# Fitting a nanobody to a STAS/SEC14 domain-containing protein

A surface that mixes charged and greasy groups poses a chemical problem: a binder must cover the nonpolar parts without stranding polar groups away from water. This site, on a STAS/SEC14 domain-containing protein from Cytophagales, was such a surface, with glutamates and histidines beside hydrophobic residues in helices and loops.

Target sequence: MRQTRSELLYRDTTIAIEFNPADEWIYVNWKGYQNRESVMDGCEKILELMIEHACFRILNDNTNVEGQWSAASRWLAEDWFPRMHEHGLQLFAWVYSSSVLSRLSTDKAVRLADYPDYIKSFDNIEHAKDWLRSRV

Starting nanobody: QLQLVESGGGLVQPGGSLRLSCEASGFTIRYYSMGWYRQAPGKQRELVAFIKTDGLTRYADSVKGRFTISRDNAKNTVYLQMNSLRPEDTAIYYCAAVERTSGRLDLYWGKGTPVTVSS

Predicted complex (target, then binder):
């Protein structure tokens, strides 16, 4: 029988990462306050798990993110996203935080990355899921 | 010392087929996930096909149903069978192995083999 329940891959105080076997994506749930260090650490773990699990579709959920982490936005755009793409990232669905400052940090990263077509931002996680499902 | 050497590229007409090979030396591919990537002129390198140590495969949407990745651990070789080729498949094709260096995962790249699909 094919497993349909999400599998926890990694958890710490700032992030939880799960594999969704039914939809074949990695779900990334960022929790609470983030800064440059926690963003960089969590992102390196995402890259590692993307490769380890051969799962190149990512649902990145910032719903519960707090604080201003824009100090990481240029690193995301100029180092991490290029490496993710080079390593095989196919789709990255980014659900905005309810926090305005975190939302601005997301928008800064996407703008500095020059709006790559494999990244799309959403205000609603269900719309993000619909987008990922439509591109299978 | 460590090498990935791709071969089998060339010029082919639309609708044709090619089989790429990637032979590793200096290490055994048995313990590594492997992939084929391509870079078209003016574009970033992108994943084409990926194969894990246990044989699980993944494909880019643009090549699903047309390309097949396989591995032969005894021959230390990874293959990419490319069928129903289209002009947009024109690129340099690279073999890569997933490796861990200084606690980080990265890709070890081959030198590439060019593929041109044109009439």
């Amino acid at each position: 029988m094919r497993q349909t329940r999400s599998e926890l891959l990694y958890r710490d105080t700032t992030i939880a990462i799960e594999f969704n076997p039914a939809d074949e994506w990695i779900y990334v749930n960022w929790k609470g306050y983030q800064n440059r260090e926690s963003v960089m650490d969590g992102c390196e773990k995402i890259l590692e798990l993307m490769i380890e699990h051969a799962c190149f579709r990512i649902l990145n959920d910032n719903t519960n993110v707090e604080g201003q982490w824009s100090a990481a936005s240029r690193w995301l755009a100029e180092d991490w996203f290029p490496r993710m793409h080079e390593h095989g990232l196919q789709l990255f669905a980014w659900v905005y935080s309810s926090s305005v400052l975190s939302r601005l940090s997301t928008d800064k990263a996407v703008r500095l990355a020059d709006y790559p077509d494999y990244i799309k931002s959403f205000d609603n996680i269900e719309h993000a899921k619909d987008w990922l499902r439509s591109r299978v | 010392q460590l090498q990935l050497v791709e071969s089998g590229g060339g010029l082919v007409q639309p609708g044709g087929s090619l089989r790429l090979s990637c032979e590793a030396s200096g290490f055994t591919i048995r313990y590594y996930s492997m992939g084929w990537y391509r870079q078209a002129p003016g574009k970033q390198r992108e994943l084409v096909a990926f194969i894990k140590t246990d044989g699980l495969t993944r494909y880019a949407d643009s090549v699903k149903g047309r390309f097949t990745i396989s591995r032969d651990n005894a021959k230390n070789t990874v293959y990419l069978q490319m069928n129903s080729l289209r002009p947009e498949d024109t690129a340099i094709y690279y073999c890569a192995a997933v490796e861990r260096t200084s606690g980080r995962l990265d890709l070890y790249w081959g030198k590439g083999t060019p593929v041109t699909v044109s009439s």

All structures and binding outcomes here were predicted, and none was measured. Each step compared a variant with the parent, the best design up to that point. Mutations were always in the binder, and numbering runs sequentially along each chain, without an antibody scheme.

## Step 1: F50R/D106S

F50 in CDR2 lay against target A54 and F56, while D106 in CDR3 hydrogen-bonded to target H87. The predicted binding outcome for F50R/D106S was a large loss.

The variant could not be placed reliably. A charge on a nonpolar patch and a shortened hydrogen-bonding side chain were both plausible causes.

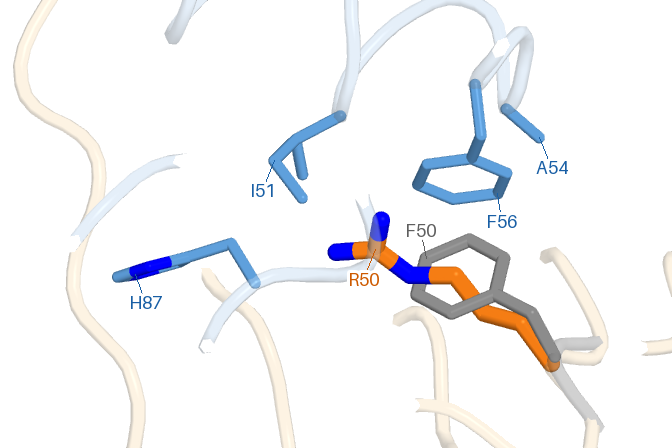
F50R laid onto the parent's pose near target I51, A54, F56 and H87, with the old side chain gray, the new one orange and target residues blue. Here and below, any dashes link polar atoms that lie close in one sampled model; only those that persist from model to model count as bonds in the text.

## Step 2: R100M

R100 in CDR3 formed a salt bridge with target E48. The modelled effect of R100M on binding was detrimental.

No dependable pose emerged. Methionine offered length without charge, so this parent probably benefited from a cation near the acidic helix.

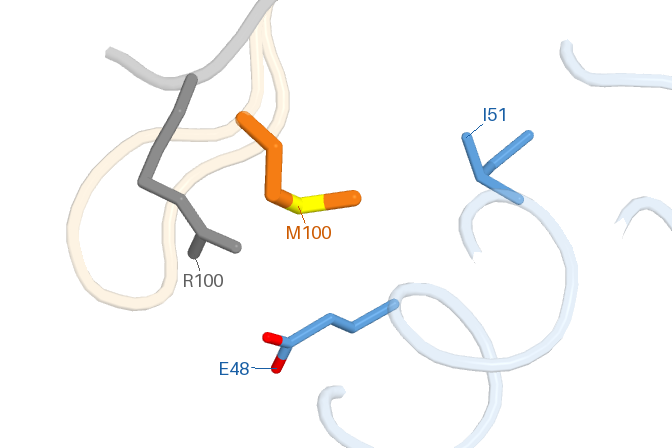
R100M beside target E48 and I51.

## Step 3: F50L/Y59D

In CDR2, F50 covered target A54 and F56, and Y59 grazed target Q90. Modeling suggested that, upon F50L/Y59D, the binder lost affinity.

Its position was too uncertain to assign contacts. Leucine may have covered the patch less well, but the new aspartate could also have been responsible.

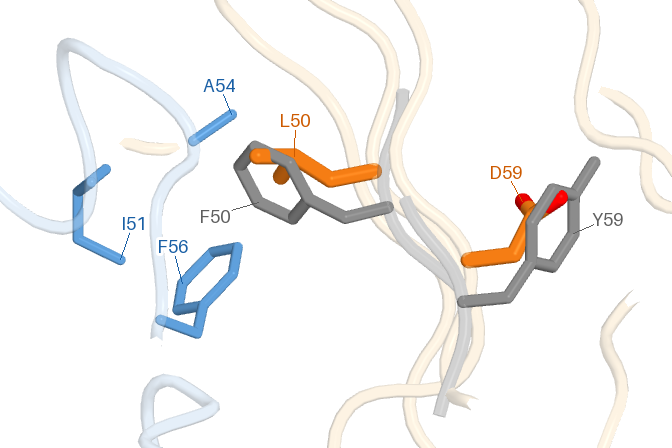
F50L/Y59D with target I51, A54 and F56.

## Step 4: Y32H/L56I

Neither Y32 in CDR1 nor L56 in CDR2 touched the target consistently. Y32H/L56I was predicted to strengthen binding, and the variant became the parent.

The new residues made no lasting contact either, leaving the gain unexplained.

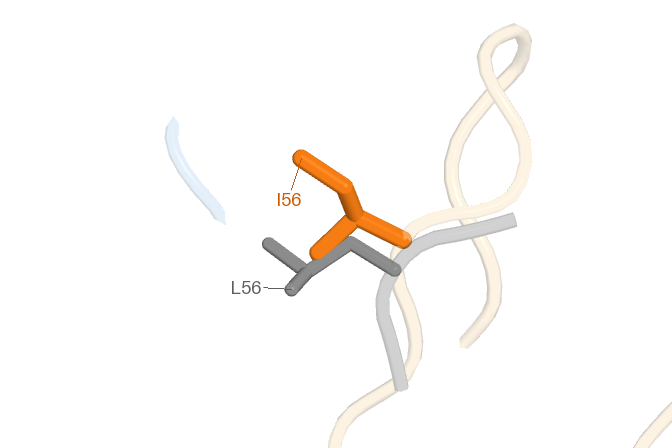
L56I, with no target residue near enough to draw.

## Step 5: R104Y/L107N

In CDR3, R104 rested against the like-charged target R83, and L107 against target H87. In the models, R104Y/L107N appeared to compromise binding severely.

No reliable complex was obtained. Any relief of charge repulsion was perhaps outweighed by putting a polar amide where leucine had packed.

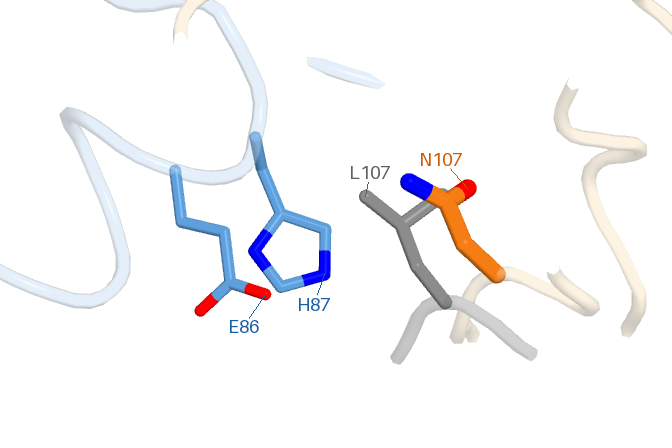
L107N near target E86 and H87.

## Step 6: V98Y

V98 in CDR3 sat against target I51. Relative to the parent, the computed binding outcome for V98Y was a loss.

Tyrosine reached target I51 and H87, and binder F50 traded target F56 for I51. Binder L47 and K52 lost target G88 and A54, respectively. The bulky ring apparently disturbed the surrounding fit.

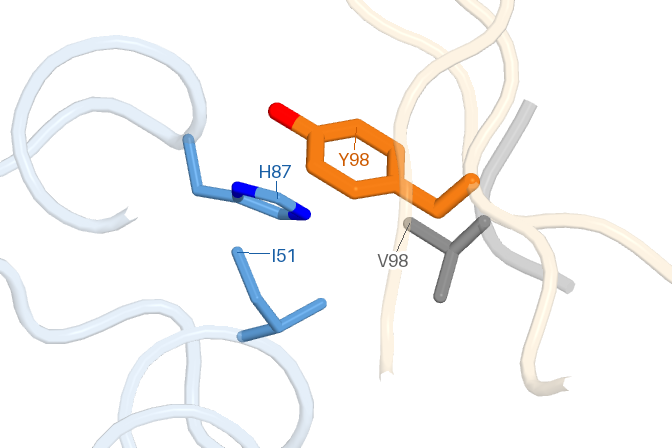
V98Y with target I51 and H87.

## Step 7: R58G/R100Y

R58 in CDR2 hydrogen-bonded to the backbone of target A54 and lay against A54 and F56, while R100 paired with target E48. The predicted effect of R58G/R100Y on binding was strongly detrimental.

The variant had no trustworthy pose. Glycine could not replace arginine's reach, nor tyrosine its charge, and either may have mattered.

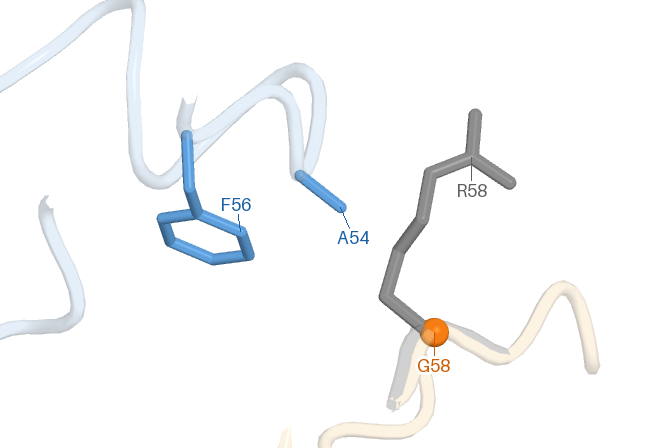
R58G laid onto the parent's pose beside target A54 and F56.

## Step 8: R104W

R104 still touched target R83, positive charge beside positive charge. Modeling suggested that, upon R104W, the binder roughly retained its affinity, and the parent was kept.

Tryptophan leaned on target E44, while binder Q44 exchanged its hydrogen bond to target H85 for contact with P82. Arginine seemed dispensable at 104 in this parent.

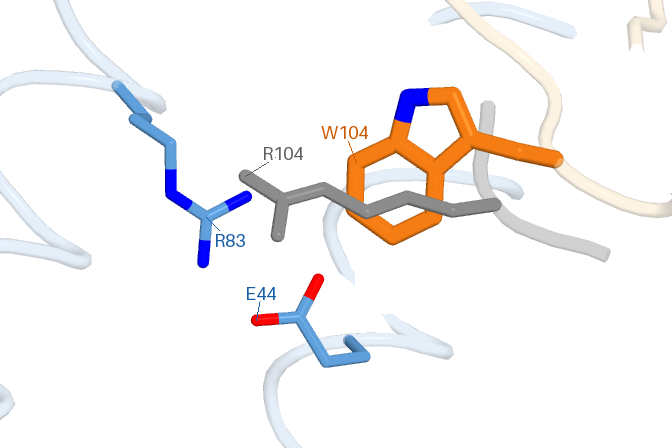
R104W with target E44 and R83.

## Step 9: R104H/L107N

R104 lay beside target R83, and L107 covered target H87. R104H/L107N was predicted to weaken binding greatly.

New contacts could not be assigned. Since step 5 shared L107N and position 104 had tolerated tryptophan, the asparagine was the likelier cause, although it was never tested alone.

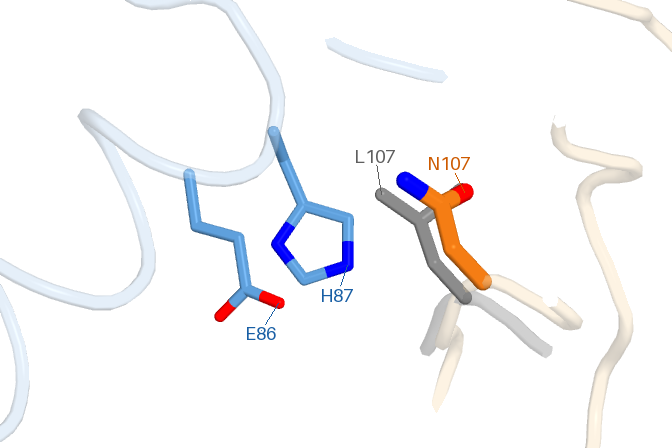
L107N beside target E86 and H87.

## Step 10: S33N

S33 in CDR1 had no persistent partner on the target. By the calculations, S33N appeared to boost binding greatly, and it was carried forward.

Asparagine hydrogen-bonded to the backbone of target I51 and E52, probably spanning a gap that serine could not. Binder Q44 gained a hydrogen bond to the backbone of target P82, binder F50 reached target I51, and the backbone of binder L105 bonded to target E48. The salt bridge from binder R100 to E48 was lost, so it was evidently not essential.

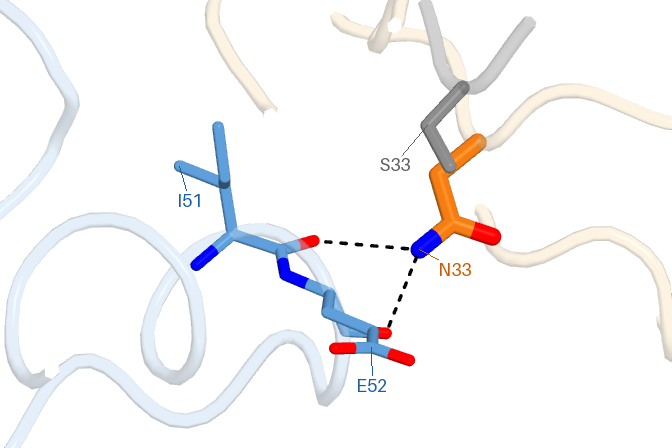
S33N with target I51 and E52.

## Step 11: V98F

V98 contacted target I51 in the new parent too. The predicted binding outcome for V98F was a large loss.

Phenylalanine touched target I51 and H87, but the binder shifted. Its N33 lost the bonds to the target backbone, and its D61 approached the like-charged target E24. As with tyrosine, the ring seemed too large for the space.

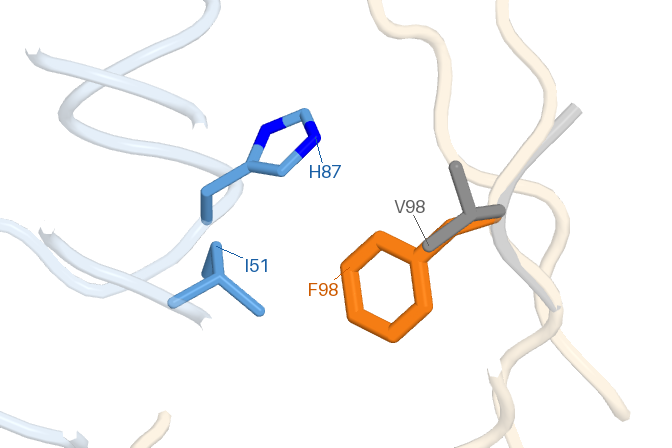
V98F near target I51 and H87, with the parent laid onto the new pose.

## Step 12: R104Y/L105D

R104 now touched target E44 and E48, forming a salt bridge with E44. Its neighbor L105 lay against target E48 and E52, its backbone bonded to E48. The computed effect of R104Y/L105D on binding was strongly detrimental.

Tyrosine only brushed target E48. Aspartate kept the backbone bond but brought negative charge close to target E48 and E52. Repulsion and the lost salt bridge may both have contributed.

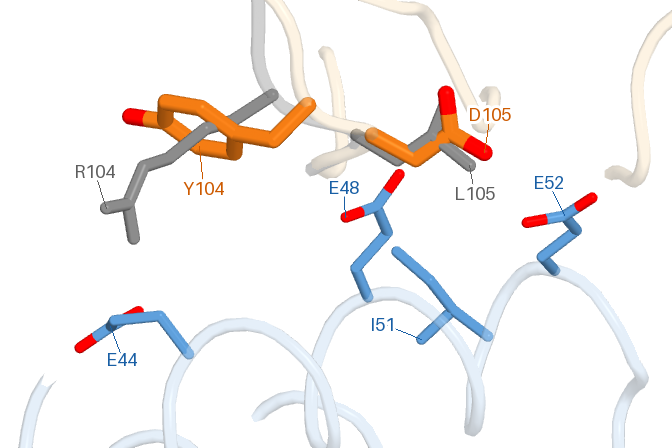
R104Y/L105D with target E44, E48, I51 and E52.

## Step 13: I56L/E99M

Neither I56 in CDR2 nor E99 in CDR3 held a stable target contact. Modeling suggested that, upon I56L/E99M, the binder gained affinity, and both mutations entered the parent.

The restored leucine just reached target A54, and methionine found no steady partner, so contacts explained little. Removing a negative charge from a binder facing an acidic surface may have helped.

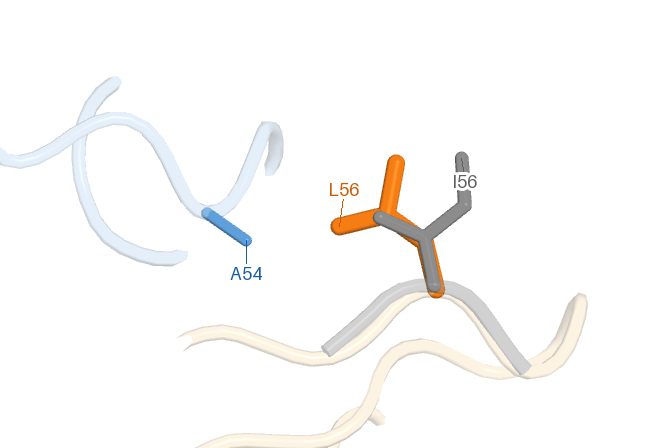
I56L near target A54.

## Step 14: N33S/M99V

N33 bonded to the backbone of target I51 and E52, whereas M99 made no regular contact. N33S/M99V was predicted to weaken binding sharply.

Neither new residue engaged the target steadily, and binder R45 lost its salt bridge with target E86. Read alongside step 10, this pointed to the loss of asparagine, though a cost from valine remained possible.

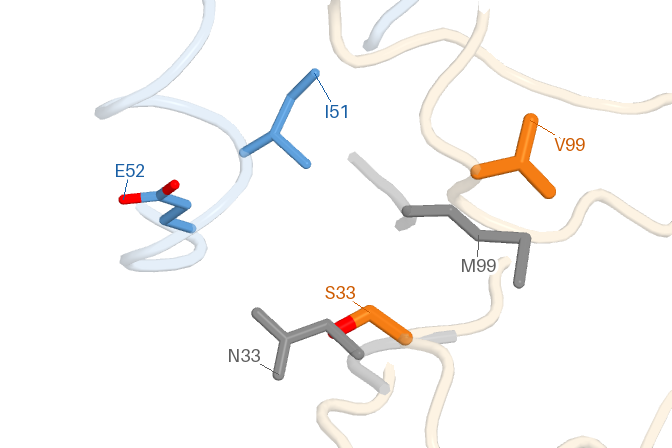
N33S/M99V with target I51 and E52.

## Step 15: F50L

F50 spanned target I51, A54 and F56. In the models, F50L appeared to compromise binding badly.

Leucine retained only target A54, the pose moved, and binder N33 lost its bonds to the target backbone. The broad ring probably both covered the patch and held its neighbors in register.

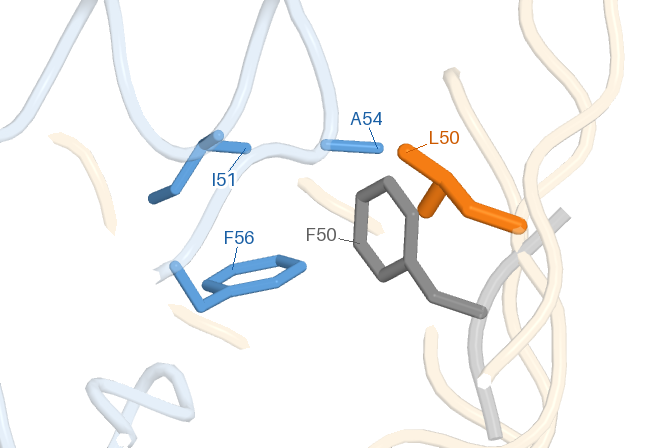
F50L against target I51, A54 and F56.

## Step 16: L105V/L107Y

L105 touched target E48 and E52, with a backbone bond to E48, and L107 touched target I51 and H87. Against the parent, the modelled binding outcome for L105V/L107Y was a large loss.

Valine still met target E48 but lost the bond and the E52 contact, while tyrosine kept leucine's partners. Valine's shorter reach was a plausible cause, but tyrosine's bulk could not be excluded.

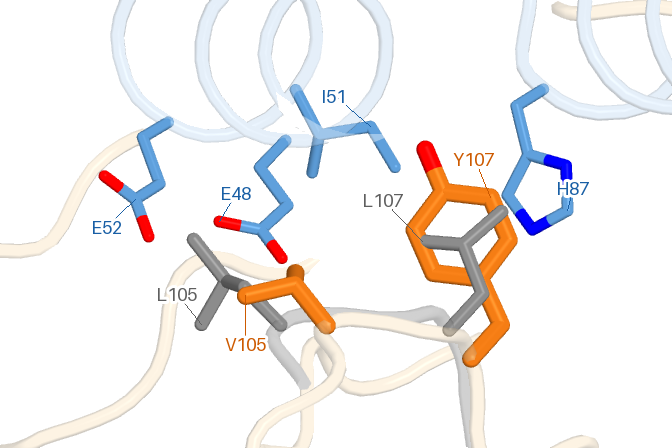
L105V/L107Y with target E48, I51, E52 and H87.

## Step 17: F50P

The parent's F50 lay across target I51, A54 and F56. The predicted effect of F50P on binding was severely detrimental.

Proline kept target A54 and F56 but missed I51. Binder N33 lost its bond to target I51, and binder R58 lost its bond to target A54 and its contact with F56. Proline was probably too small and may have distorted the strand.

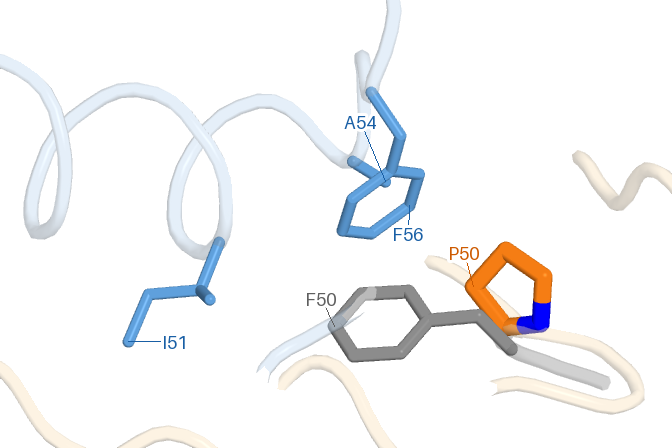
F50P beside target I51, A54 and F56.

## Step 18: L107V

L107 bridged target I51 and H87. L107V was predicted to weaken binding greatly.

Valine merely skimmed target I51 and lost H87. Both side chains being hydrophobic, the difference probably lay in reach and shape.

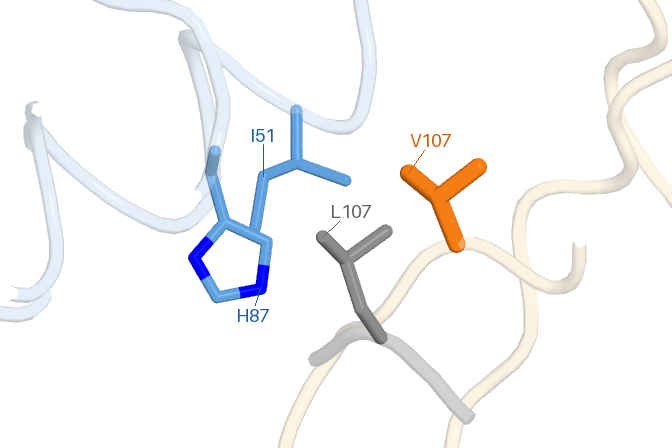
L107V with target I51 and H87.

## The best design and what the target favored

The best design came from step 13. It differed from the start by Y32H/S33N/E99M and was predicted to bind far better, with a confidently modelled interface.

Final sequence: QLQLVESGGGLVQPGGSLRLSCEASGFTIRYHNMGWYRQAPGKQRELVAFIKTDGLTRYADSVKGRFTISRDNAKNTVYLQMNSLRPEDTAIYYCAAVMRTSGRLDLYWGKGTPVTVSS

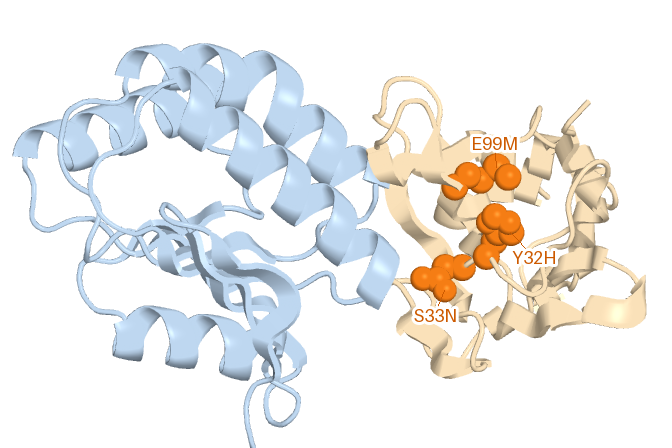
The final complex, with the target pale blue, the binder pale orange and side chains that differ from the start as orange spheres.

The predictions favored closely fitted nonpolar side chains over target I51, A54, F56 and H87: phenylalanine at binder position 50, a compact valine at 98 and leucine at 107. Beside them, they favored asparagine at 33, bonding to the target backbone. These positions had the clearest support from single mutations.

Around that center, the best model placed binder R58 against target E24 and A54, L105 against target E48 and E52, and D106 against target H87, although these were mutated only in pairs. Position 104 accepted arginine or tryptophan in an earlier parent, and arginine at 100 outperformed methionine in the starting design. Framework residues Y37, Q44, R45, L47 and W109 covered target H85 to G88 but were never varied.

The predictions disfavored aromatic bulk at 98 and smaller side chains at 50 or 107. With less certainty, they also argued against a polar residue at 107 and against negative charge at 105, facing the target's glutamates.